The target was a bacterial DUF1902 domain-containing protein, and the starting binder was an antibody Fv of 238 residues. All structures and effects on binding described here were computed, and none has been tested experimentally.

Target sequence: MLSKDIRVEAFWDEEAQVWVASSDDVPGLITEADTMEHLMKKLKILIPELLQANGLLDEPGAVDIPIHLLGQWQEVIKTKSRNG

Starting design: VH: EVQLVESGPALVKPTQTLTLTCSFSGFSLSTSFAGVSWIRQPPGKALEWLALINANKITEYITYSSSLKTRLTISKDTSKSQVVLTMTNMDPVDTATYYCARTLEGTSWSNVDFGLWGRGTLVTVSS VL: QPVLTQPPSASGTPGQRVTISCSGSSSNIGKSSFSWYQQVPGTAPKLLIYGNDKRPSGVPDRFSGSKSATSASLAISGLQSEDEADYYCAASRRRGRIRAVFGGGTKLTVL

A model of the two together, with the target as the first chain:
Amino acid sequence: MLSKDIRVEAFWDEEAQVWVASSDDVPGLITEADTMEHLMKKLKILIPELLQANGLLDEPGAVDIPIHLLGQWQEVIKTKSRNG
Amino acid sequence: EVQLVESGPALVKPTQTLTLTCSFSGFSLSTSFAGVSWIRQPPGKALEWLALINANKITEYITYSSSLKTRLTISKDTSKSQVVLTMTNMDPVDTATYYCARTLEGTSWSNVDFGLWGRGTLVTVSS
Amino acid sequence: QPVLTQPPSASGTPGQRVTISCSGSSSNIGKSSFSWYQQVPGTAPKLLIYGNDKRPSGVPDRFSGSKSATSASLAISGLQSEDEADYYCAASRRRGRIRAVFGGGTKLTVL
Repeated sequence: MLSKDIRVEAFWDEEAQVWVASSDDVPGLITEADTMEHLMKKLKILIPELLQANGLLDEPGAVDIPIHLLGQWQEVIKTKSRNG
Repeated sequence: EVQLVESGPALVKPTQTLTLTCSFSGFSLSTSFAGVSWIRQPPGKALEWLALINANKITEYITYSSSLKTRLTISKDTSKSQVVLTMTNMDPVDTATYYCARTLEGTSWSNVDFGLWGRGTLVTVSS
Repeated sequence: QPVLTQPPSASGTPGQRVTISCSGSSSNIGKSSFSWYQQVPGTAPKLLIYGNDKRPSGVPDRFSGSKSATSASLAISGLQSEDEADYYCAASRRRGRIRAVFGGGTKLTVL
């Protein structure tokens, strides 16, 4: 039985133009997608498989898996001097 | 016993493509959550990380050094217990000892804890 | 600008405590944990510390690690002549894709 919600962190990679997701609660989880929607679709498949492979699910198909997905985007907004 | 062994040419001419193979035993890529990386060290200089590939089939993930990514390809063959690195357009500055290394089992992918290293293979790039 | 900065050298006498620093930045390292490696000349690196402060089996407890913000420190107490080696810190560069990074290394001389 899971002791708390699964926490997934996603960071935007500006160079690669993808969200990259990982989780300390799901050993082996690393995946990426160009949008958060596509990322969530991947996570819905990968998280149950990885939890089961790690022996972290009590019974197959008997338990909903609550997750929290936190997205982080860091950027510098540059301002220009007015030219006139 | 768990082991990694690097193999490949000792001498490469400039512009040629280098192919290195990391052969491992004592663990299975199909059941491991470890990552396998290539790391190089020019003579008398610091370690430089090159690439990482996951060791399992559930999450197929590959990442490269930003400065070298256009020259690098990493792949795995779980049936042969091998990870392969190719590096194109070799130059004398690429002369280094090349290591393969595996992350600790059971650690998060976000940690790069290289617990097991091969002995390394020296690659000299010279005309 | 190197992502992880280490002093190029350190020294101590047998029995002393020596520390080696490893400085990163929040924009490049974030929440990553640090690892430390010992490399005796002519050999492959060996993992000394992972997860900021954990020792793998077989590493003596006179080696210890710590983290403060985006910087890390390796401490060696009871310095011995066999500790003379190169020491590297490493972390994952955390701005999206996971990219390992090593510090420039510190050459420890035992006087």

Residues are numbered sequentially along each chain. Binder residues are labelled heavy or light.

In the starting model, the heavy chain lay across a target loop and an adjoining helix. Heavy Phe33 (CDR-H1) packed against target Gly28 and Asn54. In CDR-H2, heavy Ile58 and Thr59 met target Leu50, and heavy Tyr61 met target Ile30 and Glu32. In CDR-H3, heavy Trp109 covered target Gly28 and Ile30, and heavy Ser108 hydrogen-bonded to target Asp24. Heavy framework residues Ser66 and Lys69 reached target Glu15.

The light chain faced mostly acidic residues. In CDR-L3, light Arg97 paired with target Glu32 and light Arg99 with target Asp13 and Glu15, while light Ile98 rested on target Ile30. Light Lys31 (CDR-L1) paired with target Glu9.

## Trial 1

Introduced together, heavy Phe33Tyr + heavy Tyr61Asp + light Arg94Ser were a large setback for predicted binding. No reliable pose emerged. Heavy Phe33 had packed on target Gly28 and Asn54, and light Arg94 (CDR-L3) had only grazed target Phe11. Heavy Tyr61 had packed on target Ile30 and hydrogen-bonded to Glu32, so an aspartate there might have been repelled, although the changes were not separated.

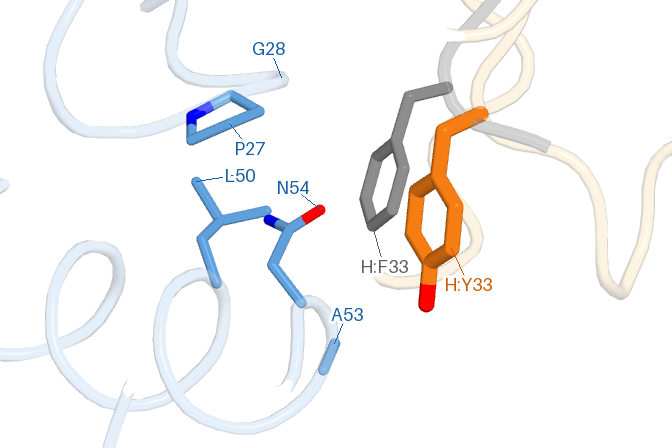
Heavy Phe33Tyr overlaid on the earlier pose near target Pro27, Gly28 and Asn54, with the old side chain gray, the new one orange and target residues blue. Here and below, any dashes link polar atoms that lie close in one sampled model; the text follows the consensus of the predictions, so the two can differ.

## Trial 2

Owing to light Arg97Tyr, the modelled complex weakened greatly. The arginine had formed a salt bridge with target Glu32, packed on Asp13 and Ala16, and hydrogen-bonded to Asp13 through the backbone. The variant could not be placed with confidence, suggesting that a neutral ring was a poor substitute for a flexible cation among these acids.

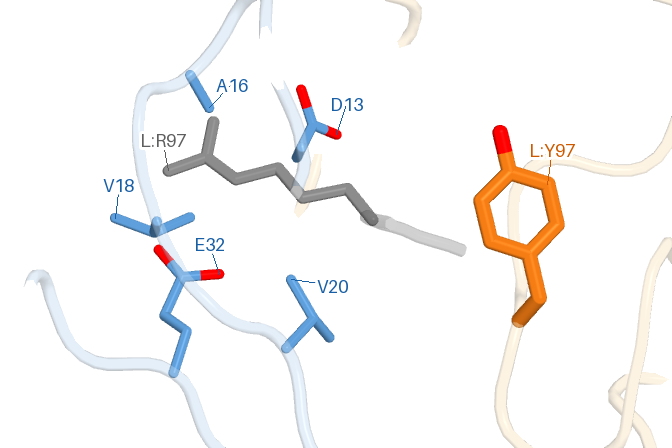
Light Arg97Tyr overlaid on the earlier pose, with target Asp13, Ala16 and Glu32.

## Trial 3

Following light Arg95Asn, the target was predicted to be bound about as well as by the incumbent, still the starting design. Both residues at this CDR-L3 position merely brushed the target, arginine at Asp13 and Gln74 and asparagine at Trp12 and Asp13. Elsewhere, light Arg94 gained contacts with target Glu9 and Phe11, and heavy Tyr61 with Val20, while heavy Tyr61 and Ser66 lost their hydrogen bonds. These shifts may have cancelled, and the change was not kept.

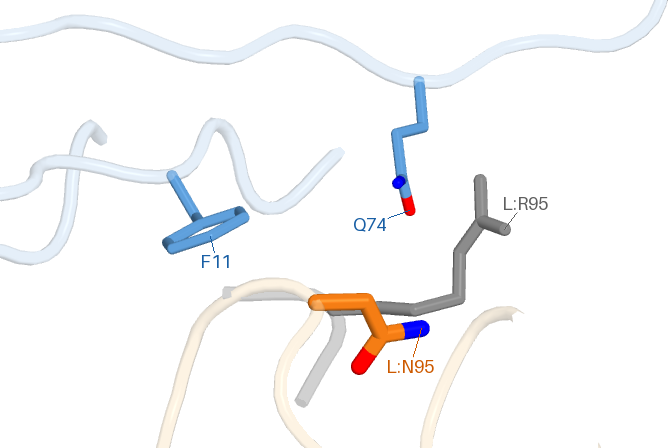
Light Arg95Asn beside target Phe11 and Gln74.

## Trial 4

The binder bearing heavy Trp109Ser performed like the incumbent in the prediction. The tryptophan had covered target Gly28 and Ile30, whereas serine made no lasting contact, and heavy Thr59 also slipped off target Leu50. Despite its size, the indole apparently contributed little net binding. The incumbent stood.

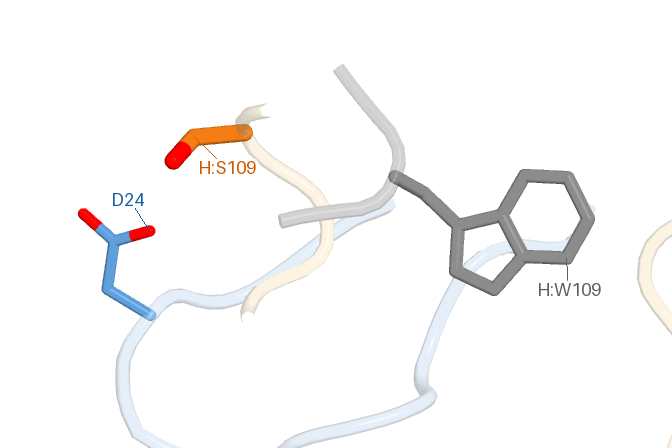
Heavy Trp109Ser near target Asp24, with the old binder overlaid on the new pose.

## Trial 5

With heavy Asn54Phe + heavy Ser110Lys + light Arg95Asn in place, the binder was predicted to bind better and became the incumbent. Neither heavy position had been in steady contact before. Heavy Lys110 (CDR-H3) now formed a salt bridge with target Asp24, heavy Phe54 (CDR-H2) grazed Ile30, and light Asn95 packed on Phe11. Heavy Phe33 gained target Pro27, while heavy Thr59 lost Leu50 and heavy Tyr61 lost its hydrogen bond to Glu32.

Since light Arg95Asn alone had been neutral, the benefit probably involved the heavy changes. The new charge pair was a plausible source but was not isolated.

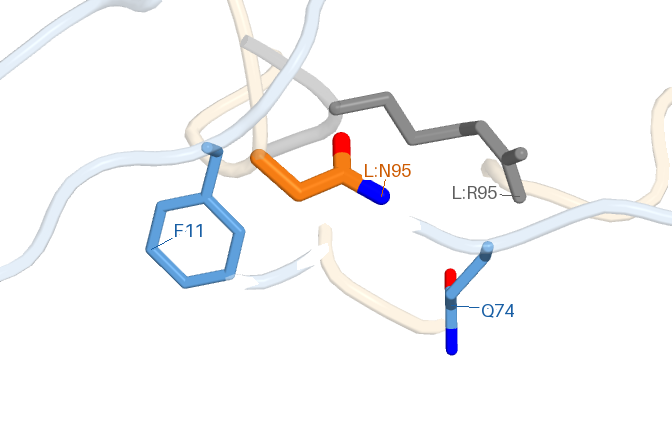
Light Arg95Asn with target Phe11 and Gln74.

## Trial 6

For heavy Tyr61Arg + light Gly96Arg + light Arg99Leu, binding was expected to fall sharply. No dependable pose was found. The changes removed the heavy Tyr61 ring from target Ile30, took away the charge pairing light Arg99 with Asp13 and Glu15, and put a long side chain where light Gly96 (CDR-L3) had skimmed Phe11, Asp13 and Val20. Any of these could have been responsible.

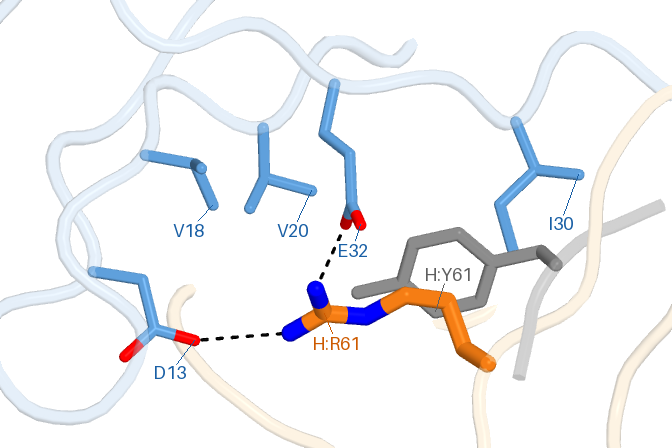
Heavy Tyr61Arg near target Val20, Ile30 and Glu32.

## Trial 7

Introduced into the incumbent, heavy Phe33Leu + light Asn28His + light Gly96Gln were a setback for predicted binding. Heavy Leu33 kept target Pro27 but lost Gly28 and Asn54, and light His28 (CDR-L1) lost a faint contact with Gln74. Light Gln96 packed on target Asp13, and heavy Tyr61 regained its hydrogen bond to Glu32. These gains evidently did not offset the cost, perhaps that of reduced coverage at heavy position 33 or of losing the flexible glycine.

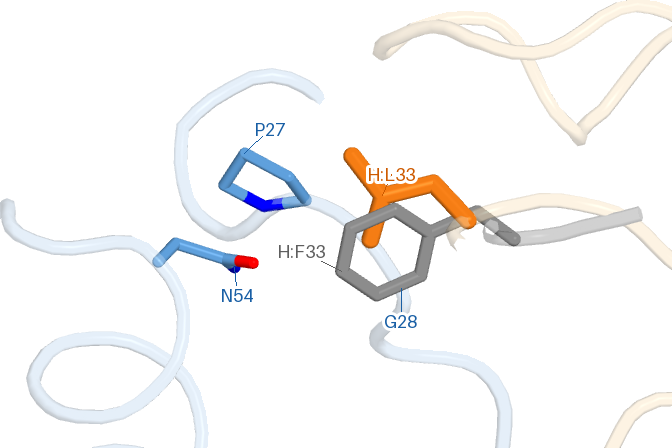
Heavy Phe33Leu with target Pro27, Gly28 and Asn54.

## Trial 8

Owing to light Arg97Leu, the complex was computed to be far weaker. Leucine preserved the backbone hydrogen bond to target Asp13 and packed on Asp13, Ala16 and Val20, and heavy Trp109 picked up Ser22. The salt bridge to target Glu32 was gone, however, and extra packing apparently could not replace it.

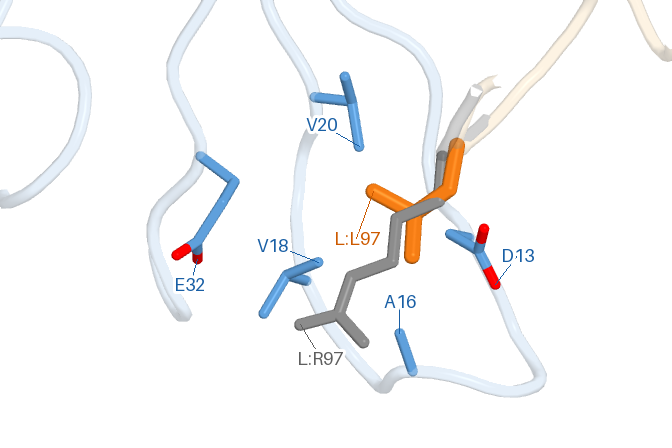
Light Arg97Leu among target Asp13, Ala16, Val20 and Glu32.

## Trial 9

Following light Arg97Ile, the target was predicted to be bound far worse than by the incumbent. Isoleucine packed on target Phe11, Asp13 and Val20, and light Arg99 added packing on Glu15, but both the Glu32 salt bridge and the backbone hydrogen bond were lost. Leucine had kept that hydrogen bond and also fared badly, so the missing charge was the likelier common cause.

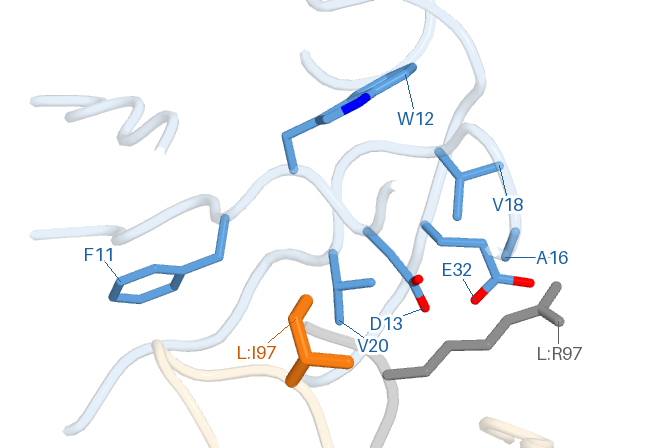
Light Arg97Ile among target Phe11, Asp13, Val20 and Glu32.

## Trial 10

The binder bearing heavy Ile58Leu + light Arg94Lys + light Gly96Tyr underperformed the incumbent in the prediction. Heavy Ile58 had packed on Glu49 and Leu50 of the target helix, and leucine retained only Glu49. Light Lys94 lost the marginal contact with target Phe11, while light Tyr96 packed on Asp13. A poorer fit to the helix or a strained CDR-L3 could each account for the result.

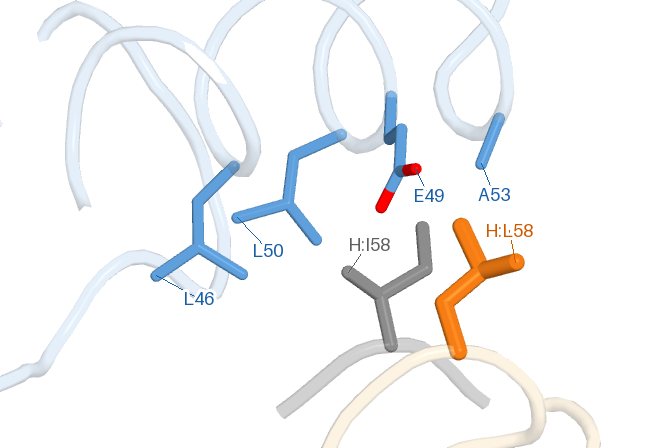
Heavy Ile58Leu with target Leu46, Glu49, Leu50 and Ala53.

## Trial 11

With heavy Thr59Leu in place, the binder was expected to bind better, and the change was carried forward. Threonine had hydrogen-bonded to the backbone of target Gly28. Leucine gave up that bond and packed on target Ile30 and Leu46, where loop and helix meet. Burying this nonpolar surface was probably worth more than a polar contact that had to compete with water.

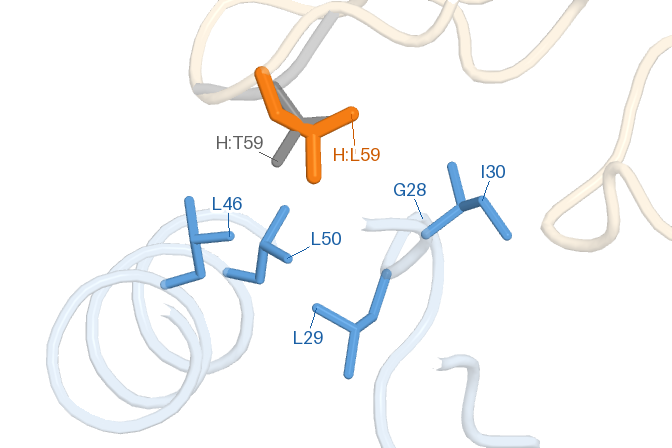
Heavy Thr59Leu near target Gly28, Ile30 and Leu46.

## Trial 12

For heavy Asn56Gly + light Asn95Trp + light Arg97Val, the model expected a steep fall in binding. Heavy Gly56 (CDR-H2) lost light contacts with target Gly28 and Leu50, and light Trp95 packed on Phe11. Light Val97 still bonded to and packed on target Asp13 but lost Ala16 and the Glu32 salt bridge. The earlier replacements of light Arg97 made this change the leading suspect.

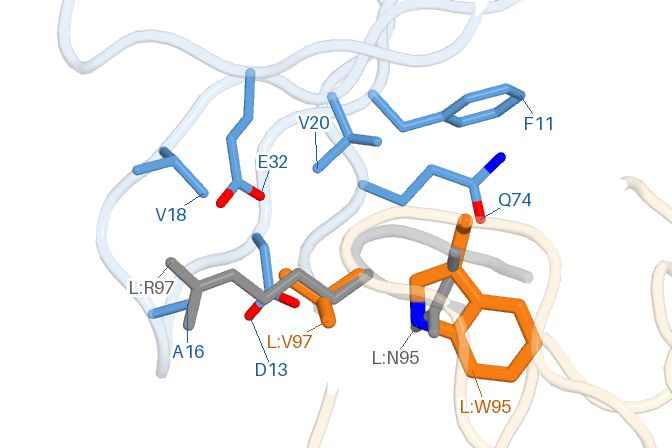
Light Arg97Val + light Asn95Trp with target Phe11, Asp13, Glu32 and Gln74.

## Trial 13

Introduced alone, heavy Tyr61Asp was a large setback for predicted binding. The tyrosine had packed on target Ile30 and Glu32, and without it no reliable pose remained. Aspartate presumably both uncovered the nonpolar residue and set like charges side by side. This change could have sufficed to explain trial 1.

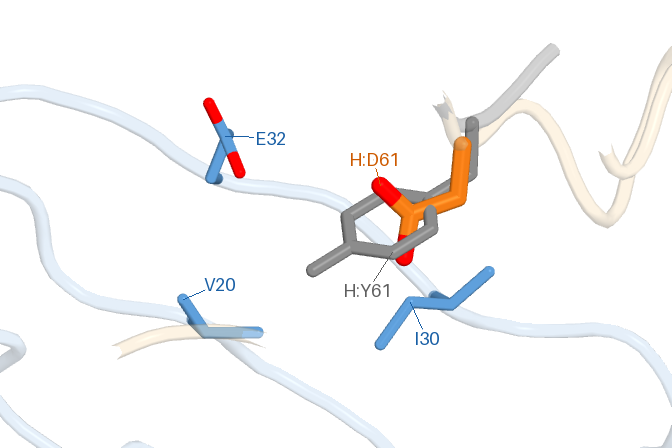
Heavy Tyr61Asp overlaid on the earlier pose, with target Val20, Ile30 and Glu32.

## Trial 14

Owing to light Arg97Glu, the modelled complex weakened severely. Its arrangement became uncertain. Reversing the charge removed the partner of target Glu32 and probably added repulsion from both Glu32 and Asp13.

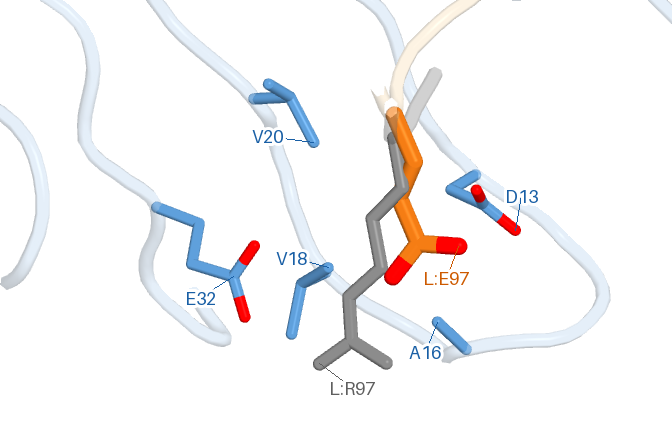
Light Arg97Glu overlaid on the earlier pose, with target Asp13, Ala16 and Glu32.

## Trial 15

Following heavy Ile58Val, the target was predicted to be bound better, and this variant became the incumbent. Valine packed on target Glu49 and Leu50 just as isoleucine had, so the contacts did not explain the gain. The shorter β-branched side chain may have sat more comfortably against the helix.

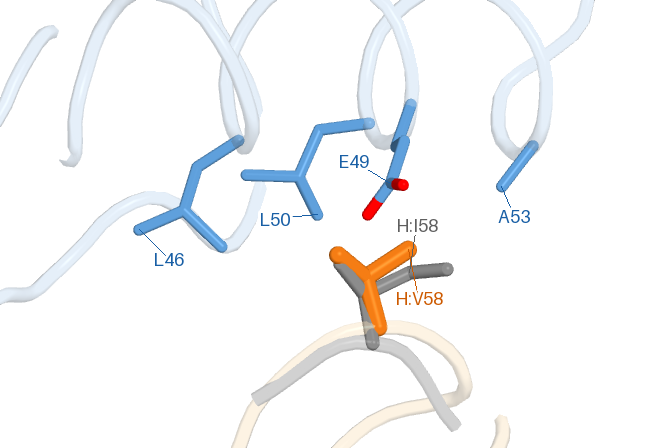
Heavy Ile58Val with target Leu46, Glu49, Leu50 and Ala53.

## Trial 16

The binder bearing light Asn95Arg, a return to the starting residue, matched the incumbent in the prediction. Both side chains packed on target Phe11 and hydrogen-bonded to Gln74. As in trial 3, charge seemed unimportant here, and asparagine was retained.

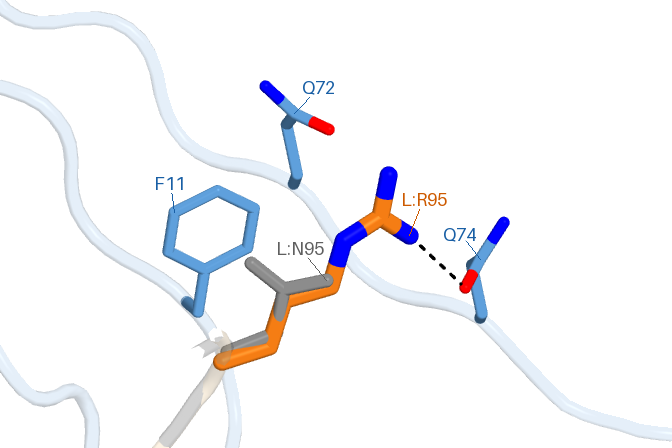
Light Asn95Arg with target Phe11, Gln72 and Gln74.

## Trial 17

With heavy Ser108Asn in place, the binder was expected to bind about the same. The serine no longer made its original hydrogen bond to target Asp24, and asparagine made no steady contact either. A polar swap away from the interface probably had little to alter, and it was not adopted.

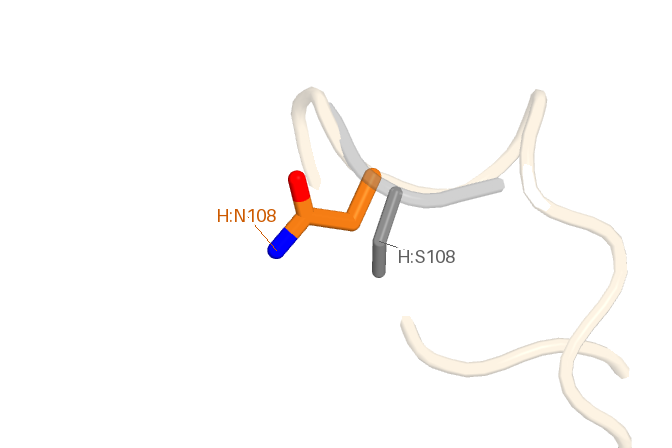
Heavy Ser108Asn, with no target residue close enough to be drawn.

## Trial 18

For heavy Phe33Leu + heavy Asn56Pro + light Arg94Lys, binding was predicted to fall. Heavy Leu33 again kept target Pro27 and lost Gly28. Heavy Asn56 had by now formed a hydrogen bond to the Gly28 backbone, which proline replaced with packing alone. Light Lys94 no longer brushed target Phe11, although heavy Lys57 gained packing on Ala53. A looser hold on the Gly28 loop was a reasonable but unisolated explanation.

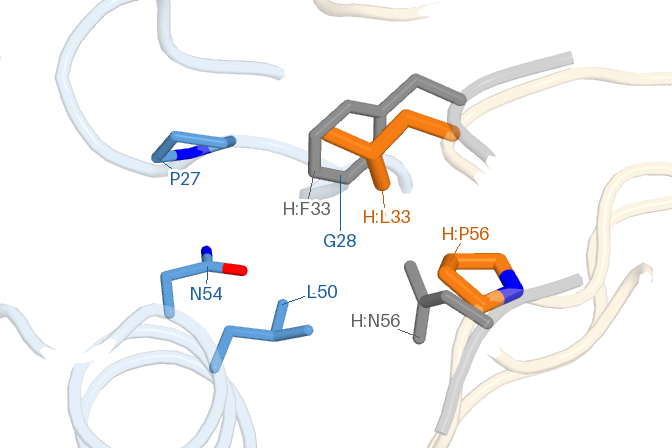
Heavy Phe33Leu + heavy Asn56Pro with target Pro27, Gly28, Leu50 and Asn54.

## Final design

The best design was the incumbent from trial 15, carrying heavy Asn54Phe + heavy Ile58Val + heavy Thr59Leu + heavy Ser110Lys + light Arg95Asn. It was predicted to bind far better than the start, with a confidently modelled interface.

Final sequence: VH: EVQLVESGPALVKPTQTLTLTCSFSGFSLSTSFAGVSWIRQPPGKALEWLALIFANKVLEYITYSSSLKTRLTISKDTSKSQVVLTMTNMDPVDTATYYCARTLEGTSWKNVDFGLWGRGTLVTVSS VL: QPVLTQPPSASGTPGQRVTISCSGSSSNIGKSSFSWYQQVPGTAPKLLIYGNDKRPSGVPDRFSGSKSATSASLAISGLQSEDEADYYCAASRRNGRIRAVFGGGTKLTVL

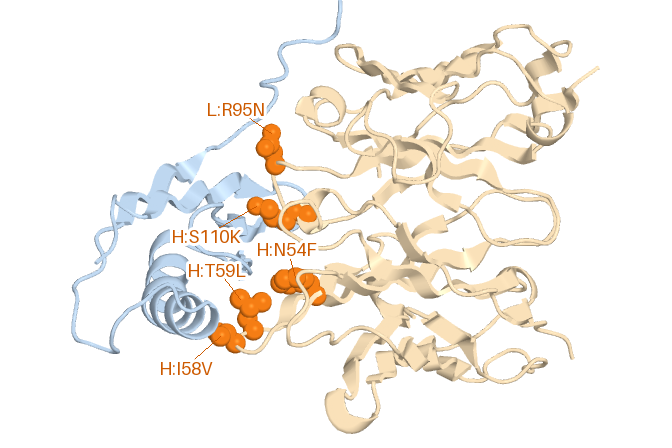
The final complex, with the target pale blue, the binder pale orange and side chains that differ from the start shown as orange spheres.

## What the target wants from a binder

The predictions favored positive charge against the target's acidic residues. The clearest case was arginine at light 97, paired with target Glu32. In the final model, light Arg93 and Arg99 also engaged target Asp13, light Arg99 reached Glu15, and heavy Lys110 paired with Asp24 and hydrogen-bonded to Ser22, although none of these was tested alone.

They also favored nonpolar cover over target Ile30 and the neighbouring helix: tyrosine at heavy 61, leucine at heavy 59 and the compact valine at heavy 58. Heavy Phe54 and light Ile98 added to the packing on Ile30, while heavy Phe33 and Asn56 held the loop at Gly28. Light 95 accepted arginine or asparagine, heavy 108 serine or asparagine, and heavy 109, in the starting design, tryptophan or serine.

The predictions argued most strongly against neutral or acidic replacements for light Arg97, even those that added packing, and against aspartate at heavy 61. Replacements of heavy Phe33, light Arg94 or light Gly96 appeared only in designs predicted to bind worse, but always alongside other changes, so that caution is weaker.